A tryptophan sits midway along a strand of a SnoaL-like domain protein from Jannaschia, with a helix running nearby. That strand and helix form the site for a 65-residue minibinder.

The target: MTDTDTNTAAAALRAEVAAWMGALDGGDLEGVLACCHDDIVLANAGSPTDRGLGTMRECYAPRIADFDIRSGWDEETLVVHGGTGVVVGRYAVSMTPKDGGEIREIAGRVALTCVRGADGRWRMLADVDNT

The starting binder: MIRVNVLRNRLTGRPLLWFSPLTPEIVERIRERFGPDAEPVSEVEVDDPRDVWEAAEEALREAAQ

Predicted complex (target, then binder):
């Protein structure tokens, strides 16, 4: 194991997290789902723990349909160990209702557990956050 | 095509990404959420979302020179 191999894996993991944020900001539901493992676990603050791409679609589709989403990301730490990666960072999401109304703002810290598939691509397996 | 605004945390040097346009009001909110030392650097534009981070790091390196 070399620092070069770890740095390449970390760069790929960072790229996937940024792609996820960009897809959400662009209202690209299929892009959001493409960053996720089929068995993804969602444990977001204020919500029951749930699983799967169906849950991801049910969670994000209404947000994308009803809100203009703006997001920010400040990575705090990233750890890669073999085919497992953990990214911890602070996020901010601003949701402006498309039909008018108060902007909703959510911010907090998220821990993303990601796994690398046989195709070499990182996918999020767990999304656990607080506020 | 994805446009991302890159900011720098002046205390840590790490990039902070904002995936939407910046206005002075938004910069103020970013500082409230991420800290008063967040400083806008540049906007980057990439075709592939997976190139965002590399472009952001390059923008920070160029601004530091």
């Amino acid at each position: 194991m070399t620092d070069t191999d770890t740095n390449t894996a970390a760069a790929a993991l960072r790229a996937e997290v940024a792609a996820w944020m960009g897809a959400l900001d662009g209202g690209d539901l299929e892009g959001v789902l493409a960053c996720c493992h089929d068995d993804i676990v969602l444990a977001n603050a204020g919500s029951p723990t749930d699983r799967g791409l169906g849950t991801m679609r049910e969670c994000y589709a209404p947000r994308i349909a009803d809100f203009d989403i703006r997001s920010g990301w400040d990575e705090e730490t990233l750890v890669v160990h073999g085919g497992t990666g953990v990214v911890v960072g602070r996020y901010a999401v601003s949701m402006t209702p498309k039909d008018g109304g108060e902007i909703r703002e959510i911010a907090g810290r998220v821990a993303l557990t990601c796994v690398r598939g046989a195709d070499g691509r990182w996918r999020m397996l767990a999304d656990v956050d607080n506020t | 095509m994805i446009r991302v605004n890159v900011l720098r945390n002046r205390l840590t040097g790490r990039p902070l990404l904002w995936f939407s346009p910046l206005t002075p009001e938004i910069v103020e909110r970013i500082r409230e959420r991420f800290g008063p030392d967040a400083e806008p650097v540049s906007e980057v534009e990439v075709d592939d979302p997976r190139d965002v981070w590399e472009a952001a790091e390059e923008a920070l390196r160029e601004a530091a020179q």

The binder's second strand pairs with the target's backbone at Ser71 and Trp73. Its first helix reaches the target's sheet, and its second meets the target's helix. All structures and binding verdicts here are computed, and none is measured. Each mutant carries one substitution in the best binder so far, the incumbent.

What does R50A do to affinity? Arg50, on the binder's second helix, rests against target Glu16 and forms a salt bridge with it, though it also lies near the like-charged target Arg121.

Prediction: It reduces it. Alanine only grazes target Ala15. The salt bridge is probably worth more than any relief from repulsion.

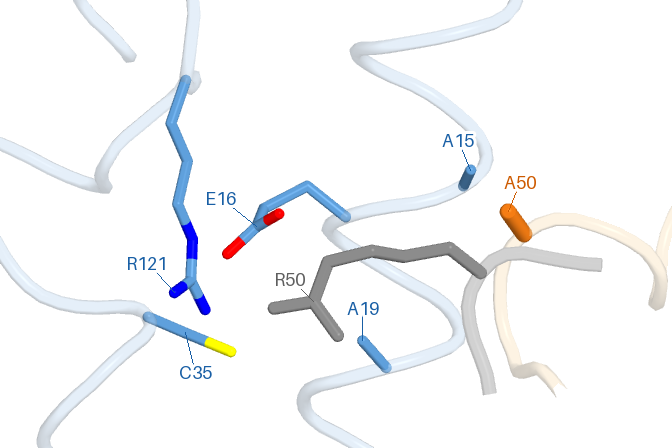
R50A near target Ala15, Glu16 and Arg121, with the old side chain gray, the new one orange and target residues blue. In every panel, a dashed line is a polar contact in that particular model; a bond that most other predictions lack is treated as absent in the text.

Is L17E a better binder than the incumbent? Leu17, on the binder's second strand, makes a backbone hydrogen bond with target Trp73.

Prediction: No, it binds far worse, and no reliable pose emerges. Glutamate has the same backbone atoms, so the trouble may be a charge placed where the paired strands exclude water.

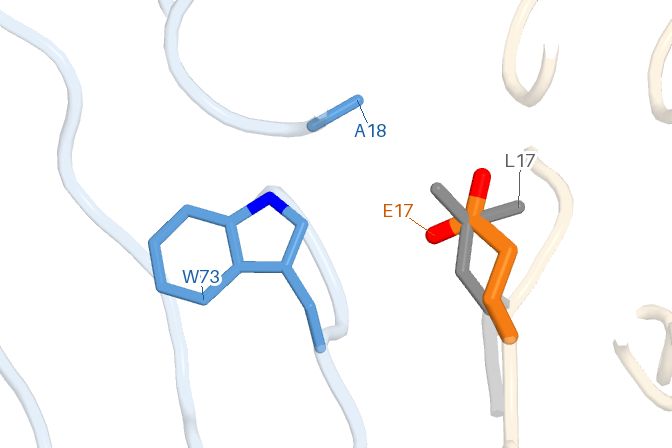
L17E beside target Ala18 and Trp73.

Does R29K weaken or strengthen binding? Arg29, on the binder's first helix, forms a salt bridge with target Glu105.

Prediction: Neither; it holds steady. Lysine keeps the bridge, suggesting that either long, positive side chain will serve.

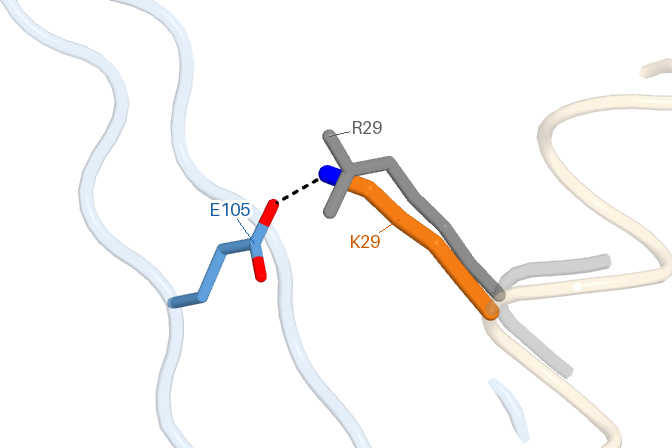
R29K with target Glu105.

Would L17I be preferred over the incumbent? It replaces the leucine whose backbone pairs with target Trp73.

Prediction: No, the two are about level. Isoleucine keeps the hydrogen bond and also leans on Trp73. Among other shifts, binder Ser20 trades its hydrogen bond to target Asp25 for one to target Arg70. A hydrocarbon of leucine's size seems acceptable here.

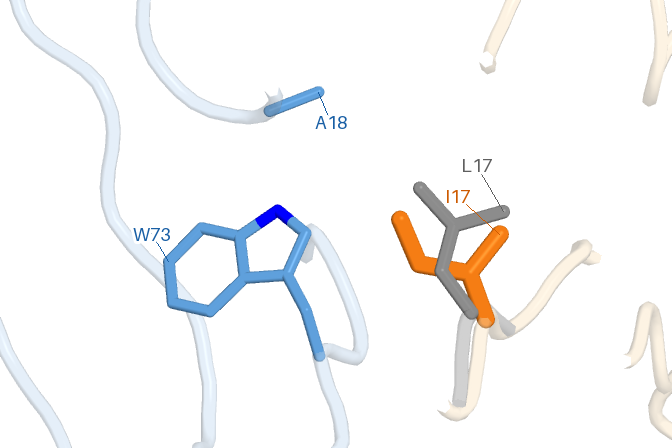
L17I beside target Ala18 and Trp73.

Does L16H improve binding? Leu16, on the binder's pairing strand, lies against target Asp74.

Prediction: No, it makes binding much worse, leaving no dependable model of the complex. Histidine might look a natural partner for aspartate, but this position may need a more hydrophobic side chain.

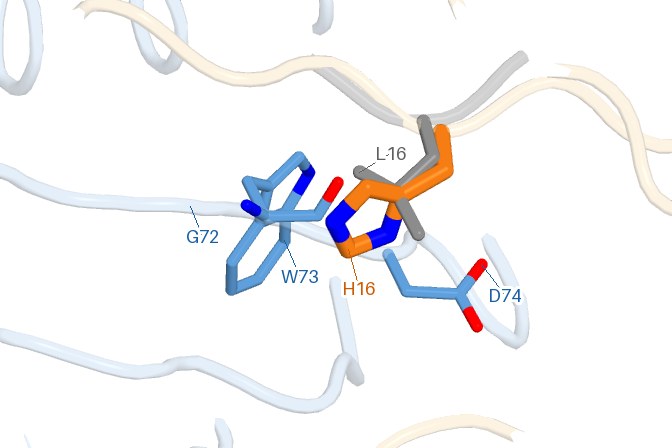
L16H near target Gly72, Trp73 and Asp74.

How does R14W affect affinity? The binder's Arg14 donates a hydrogen bond to the backbone of target Glu75.

Prediction: It lowers it. Tryptophan settles against the target's own Arg14, and the hydrogen bond disappears. A flexible, positive donor plausibly suits the acidic run from target Asp74 to Glu76 better.

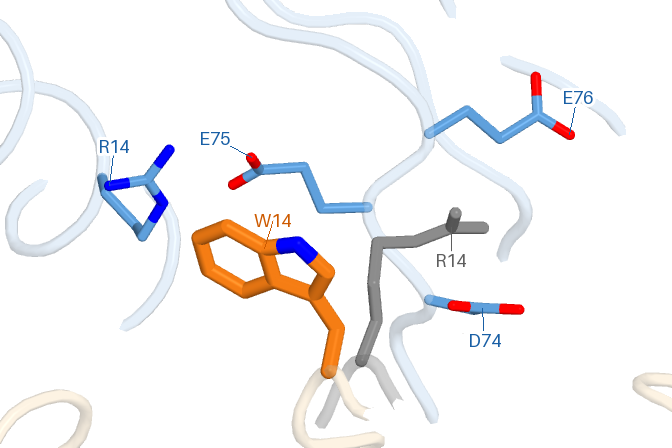
Binder R14W with target Arg14, Asp74, Glu75 and Glu76.

Can R50N beat the incumbent? It puts a neutral, polar residue in place of the arginine that bridges to target Glu16.

Prediction: No, it binds worse. Asparagine contacts target Ala15 instead. Uncharged and shorter, it apparently cannot stand in for arginine.

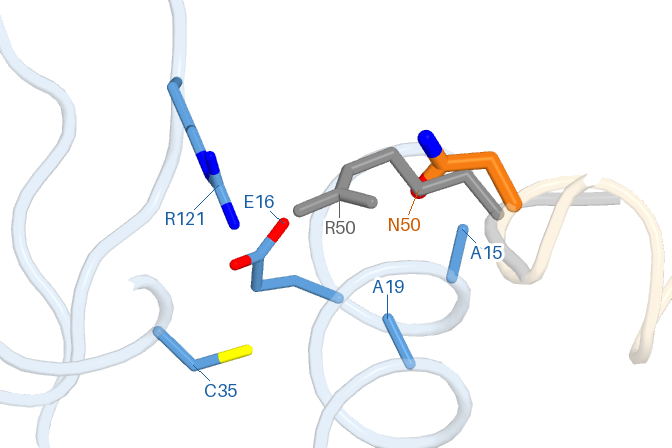
R50N near target Ala15, Glu16 and Arg121.

Does S20M loosen or tighten binding? Ser20, in the loop after the binder's pairing strand, hydrogen-bonds to target Asp25 and touches target Arg70.

Prediction: It loosens it. Methionine keeps the Arg70 contact without the hydrogen bond, and binder Val52 comes off target Ala18. The added bulk may keep the binder from seating properly.

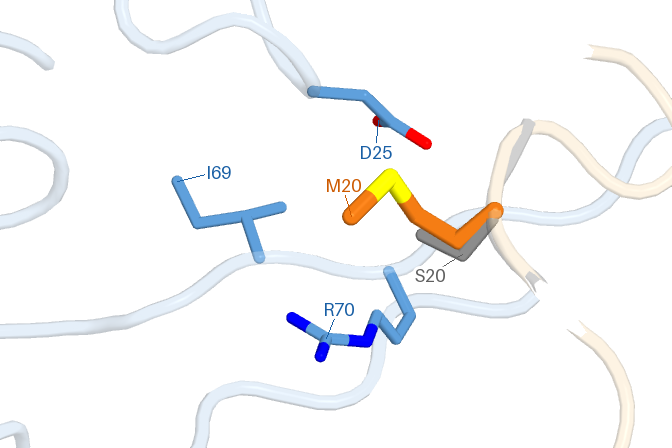
S20M with target Asp25, Ile69 and Arg70.

Would R50K be favored over the incumbent? Lysine retains the charge of the arginine paired with target Glu16.

Prediction: No, the incumbent binds better. Lysine forms no bridge and merely brushes target Ala15, while binder Trp18 and Phe19 lose contact with target Arg70 and Ala18, respectively. Charge alone seems insufficient, so arginine's reach and broad, forked tip probably matter.

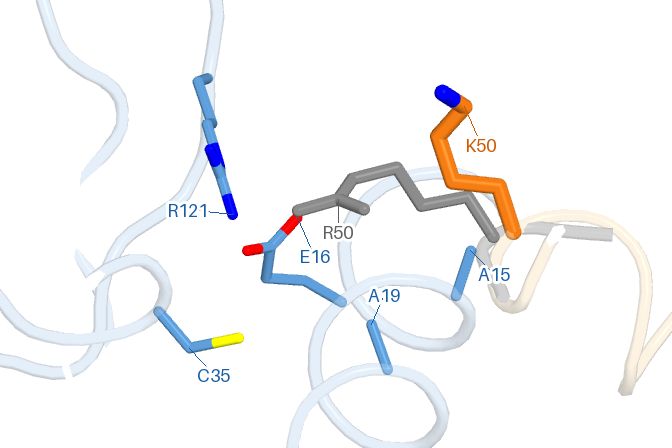
R50K near target Ala15, Glu16 and Arg121.

Is F19Y an improvement? Binder Phe19 lies across Ala18, Met21, Gly22 and Asp25 of the target's helix, while its backbone pairs with target Ser71.

Prediction: No, it is roughly neutral. Tyrosine keeps the pairing and most of the packing, and adds a hydrogen bond to the backbone of target Ala18. That bond may only repay the cost of taking a hydroxyl out of water.

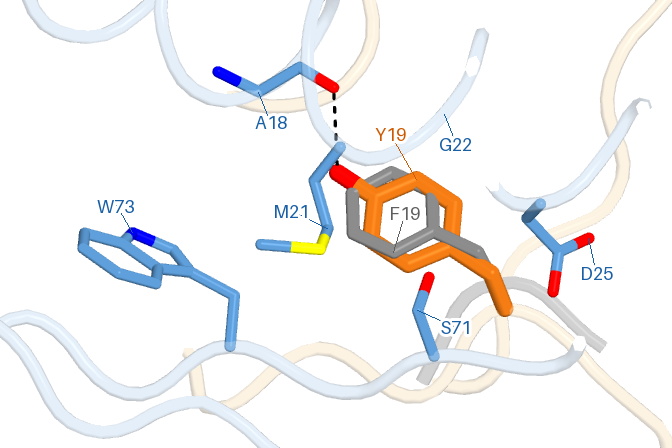
F19Y among target Ala18, Met21, Gly22, Asp25 and Ser71.

What happens to affinity with S20G? This removes the binder side chain that hydrogen-bonds to target Asp25 and touches target Arg70.

Prediction: It rises sharply, and S20G becomes the incumbent. Glycine hardly meets either residue, but neighboring binder Pro21 now rests on Arg70. Given methionine's result, room and backbone freedom seem more valuable in this loop than serine's hydrogen bond.

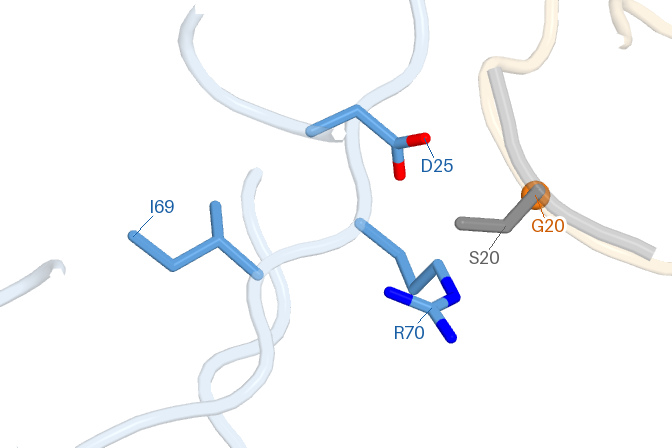
S20G with target Asp25, Ile69 and Arg70.

Does W18Q outdo the new incumbent? Binder Trp18 covers target Arg70, Ser71 and Gly72.

Prediction: No, it is about equal. Glutamine gives up that packing but hydrogen-bonds to the backbone of target Ser71, which binder Phe19 now also presses against. These gains may offset the missing ring.

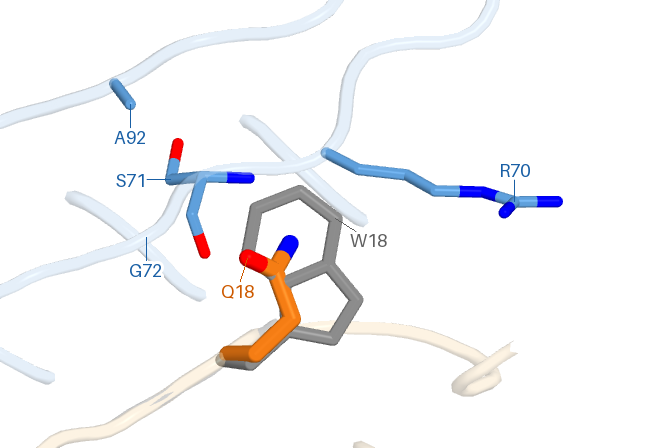
W18Q with target Arg70, Ser71, Gly72 and Ala92.

Is binding weaker or stronger with L16F? It replaces the binder leucine lying against target Asp74.

Prediction: Neither; it is essentially unchanged. Phenylalanine keeps that contact. Since this ring is tolerated, histidine's problem was more likely polarity than shape.

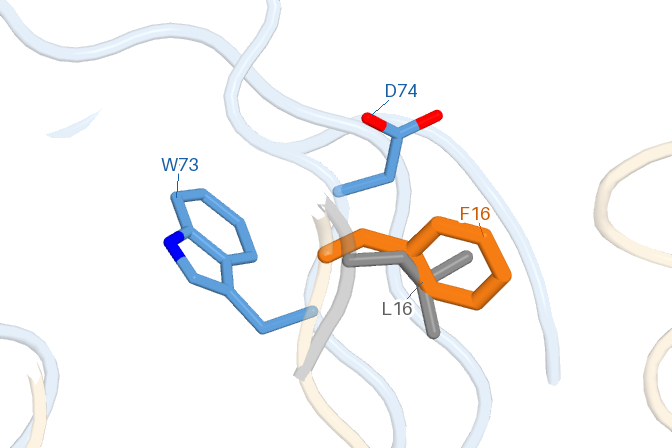
L16F beside target Trp73 and Asp74.

Would I2L be chosen over the incumbent? Ile2, on the binder's first strand, touches target Gly22.

Prediction: Yes, it binds better and takes over as incumbent, keeping S20G. Leucine touches the same glycine, and binder Arg50 loses its packing against target Glu16 while keeping the salt bridge. The contacts do not explain the gain.

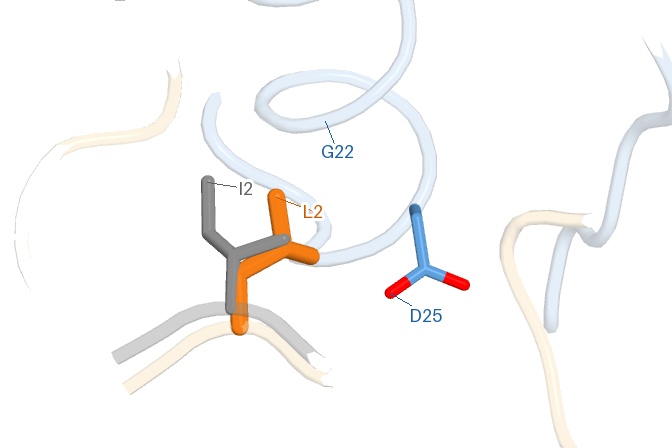
I2L near target Gly22 and Asp25.

Does L17V help binding? It shortens the binder residue whose backbone pairs with target Trp73.

Prediction: No, it makes binding far worse. The pairing survives, but binder Arg33 loses its salt bridge to target Glu105 and its contact with target Ala92, and binder Phe34 loses a backbone hydrogen bond to target Arg90. New contacts from binder Trp18 and Pro49 do not compensate. Isoleucine, also branched near the backbone, was tolerated in the starting design, so valine may simply fill too little space.

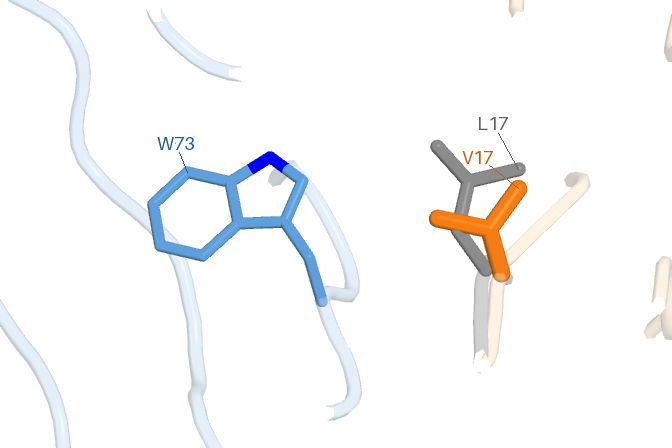
L17V beside target Trp73.

What does P49E do to affinity? Pro49, on the binder's second helix, sits against target Ala19.

Prediction: It cuts it steeply. Glutamate still touches Ala19, so the contacts offer no clear cause. Proline's rigidity may be missed, or a negative charge may be unwelcome near target Glu16.

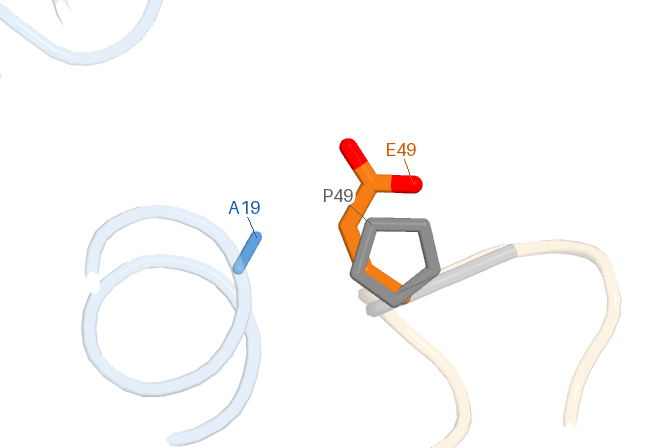
P49E with target Ala19.

Is L17F superior to the incumbent? It enlarges the binder leucine paired with target Trp73.

Prediction: No, it binds worse. The backbone hydrogen bond remains, and the ring adds no contact. Alongside valine and isoleucine, this suggests a narrow preference for size and shape.

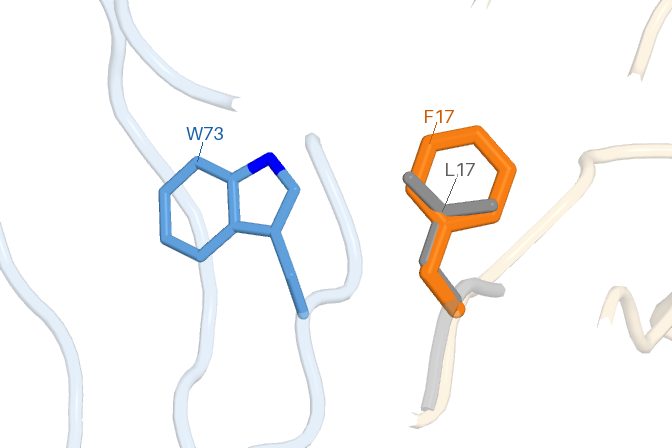
L17F beside target Trp73.

Does W53Q weaken or strengthen binding? Trp53, on the binder's second helix, lies against the target's Arg14.

Prediction: It weakens it. Glutamine keeps the contact but lacks the broad aromatic face that suits an arginine. That may be the cause, though contacts also shift elsewhere: binder Asn9 gains a hydrogen bond to target Asp74, while the binder's Arg14 loses a salt bridge to it.

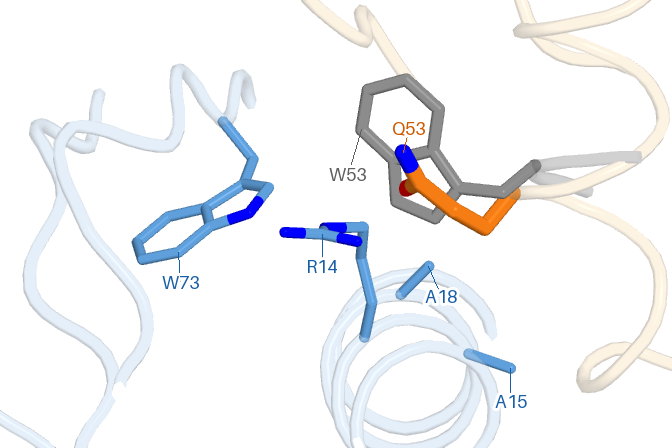
W53Q with target Arg14, Ala15, Ala18 and Trp73.

The best design overall is I2L/S20G, predicted to bind far better than the start and modelled with a confident interface.

Its sequence: MLRVNVLRNRLTGRPLLWFGPLTPEIVERIRERFGPDAEPVSEVEVDDPRDVWEAAEEALREAAQ

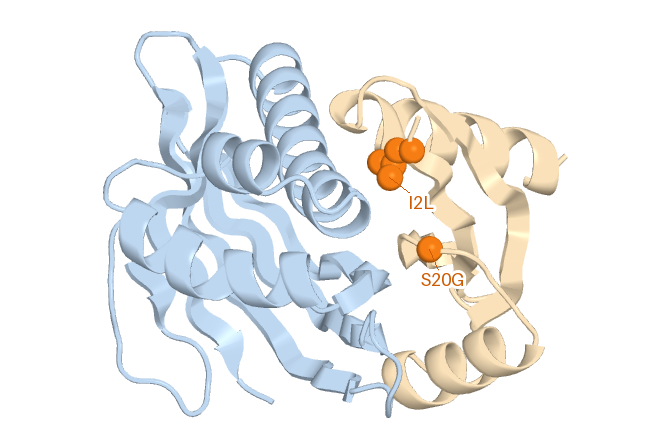
The final complex, with the target pale blue, the binder pale orange and the I2L/S20G positions as orange spheres.

For this target, the predictions favor a binder strand whose residues 17 and 19 pair with target Trp73 and Ser71. Binder position 17 prefers leucine or isoleucine, and 16 takes leucine or phenylalanine. Either phenylalanine or tyrosine serves at 19, while 18 accepts glutamine as well as tryptophan. Glycine is favored at 20, and leucine at 2, against target Gly22.

Around that strand, the models favor positive side chains facing the target's acids: arginine at binder 14 for Asp74 and Glu75, arginine specifically at 50 for Glu16, and arginine or lysine at 29 for Glu105. Binder Pro49 and Trp53 are best kept against the target's helix. Binder Arg33 and Phe34 contact the target's sheet around Arg90 and Ala92, though neither was varied.

The predictions argue against glutamate at binder 17 or 49, histidine at 16, valine or phenylalanine at 17, tryptophan at 14, glutamine at 53, and bulk in the loop at 20.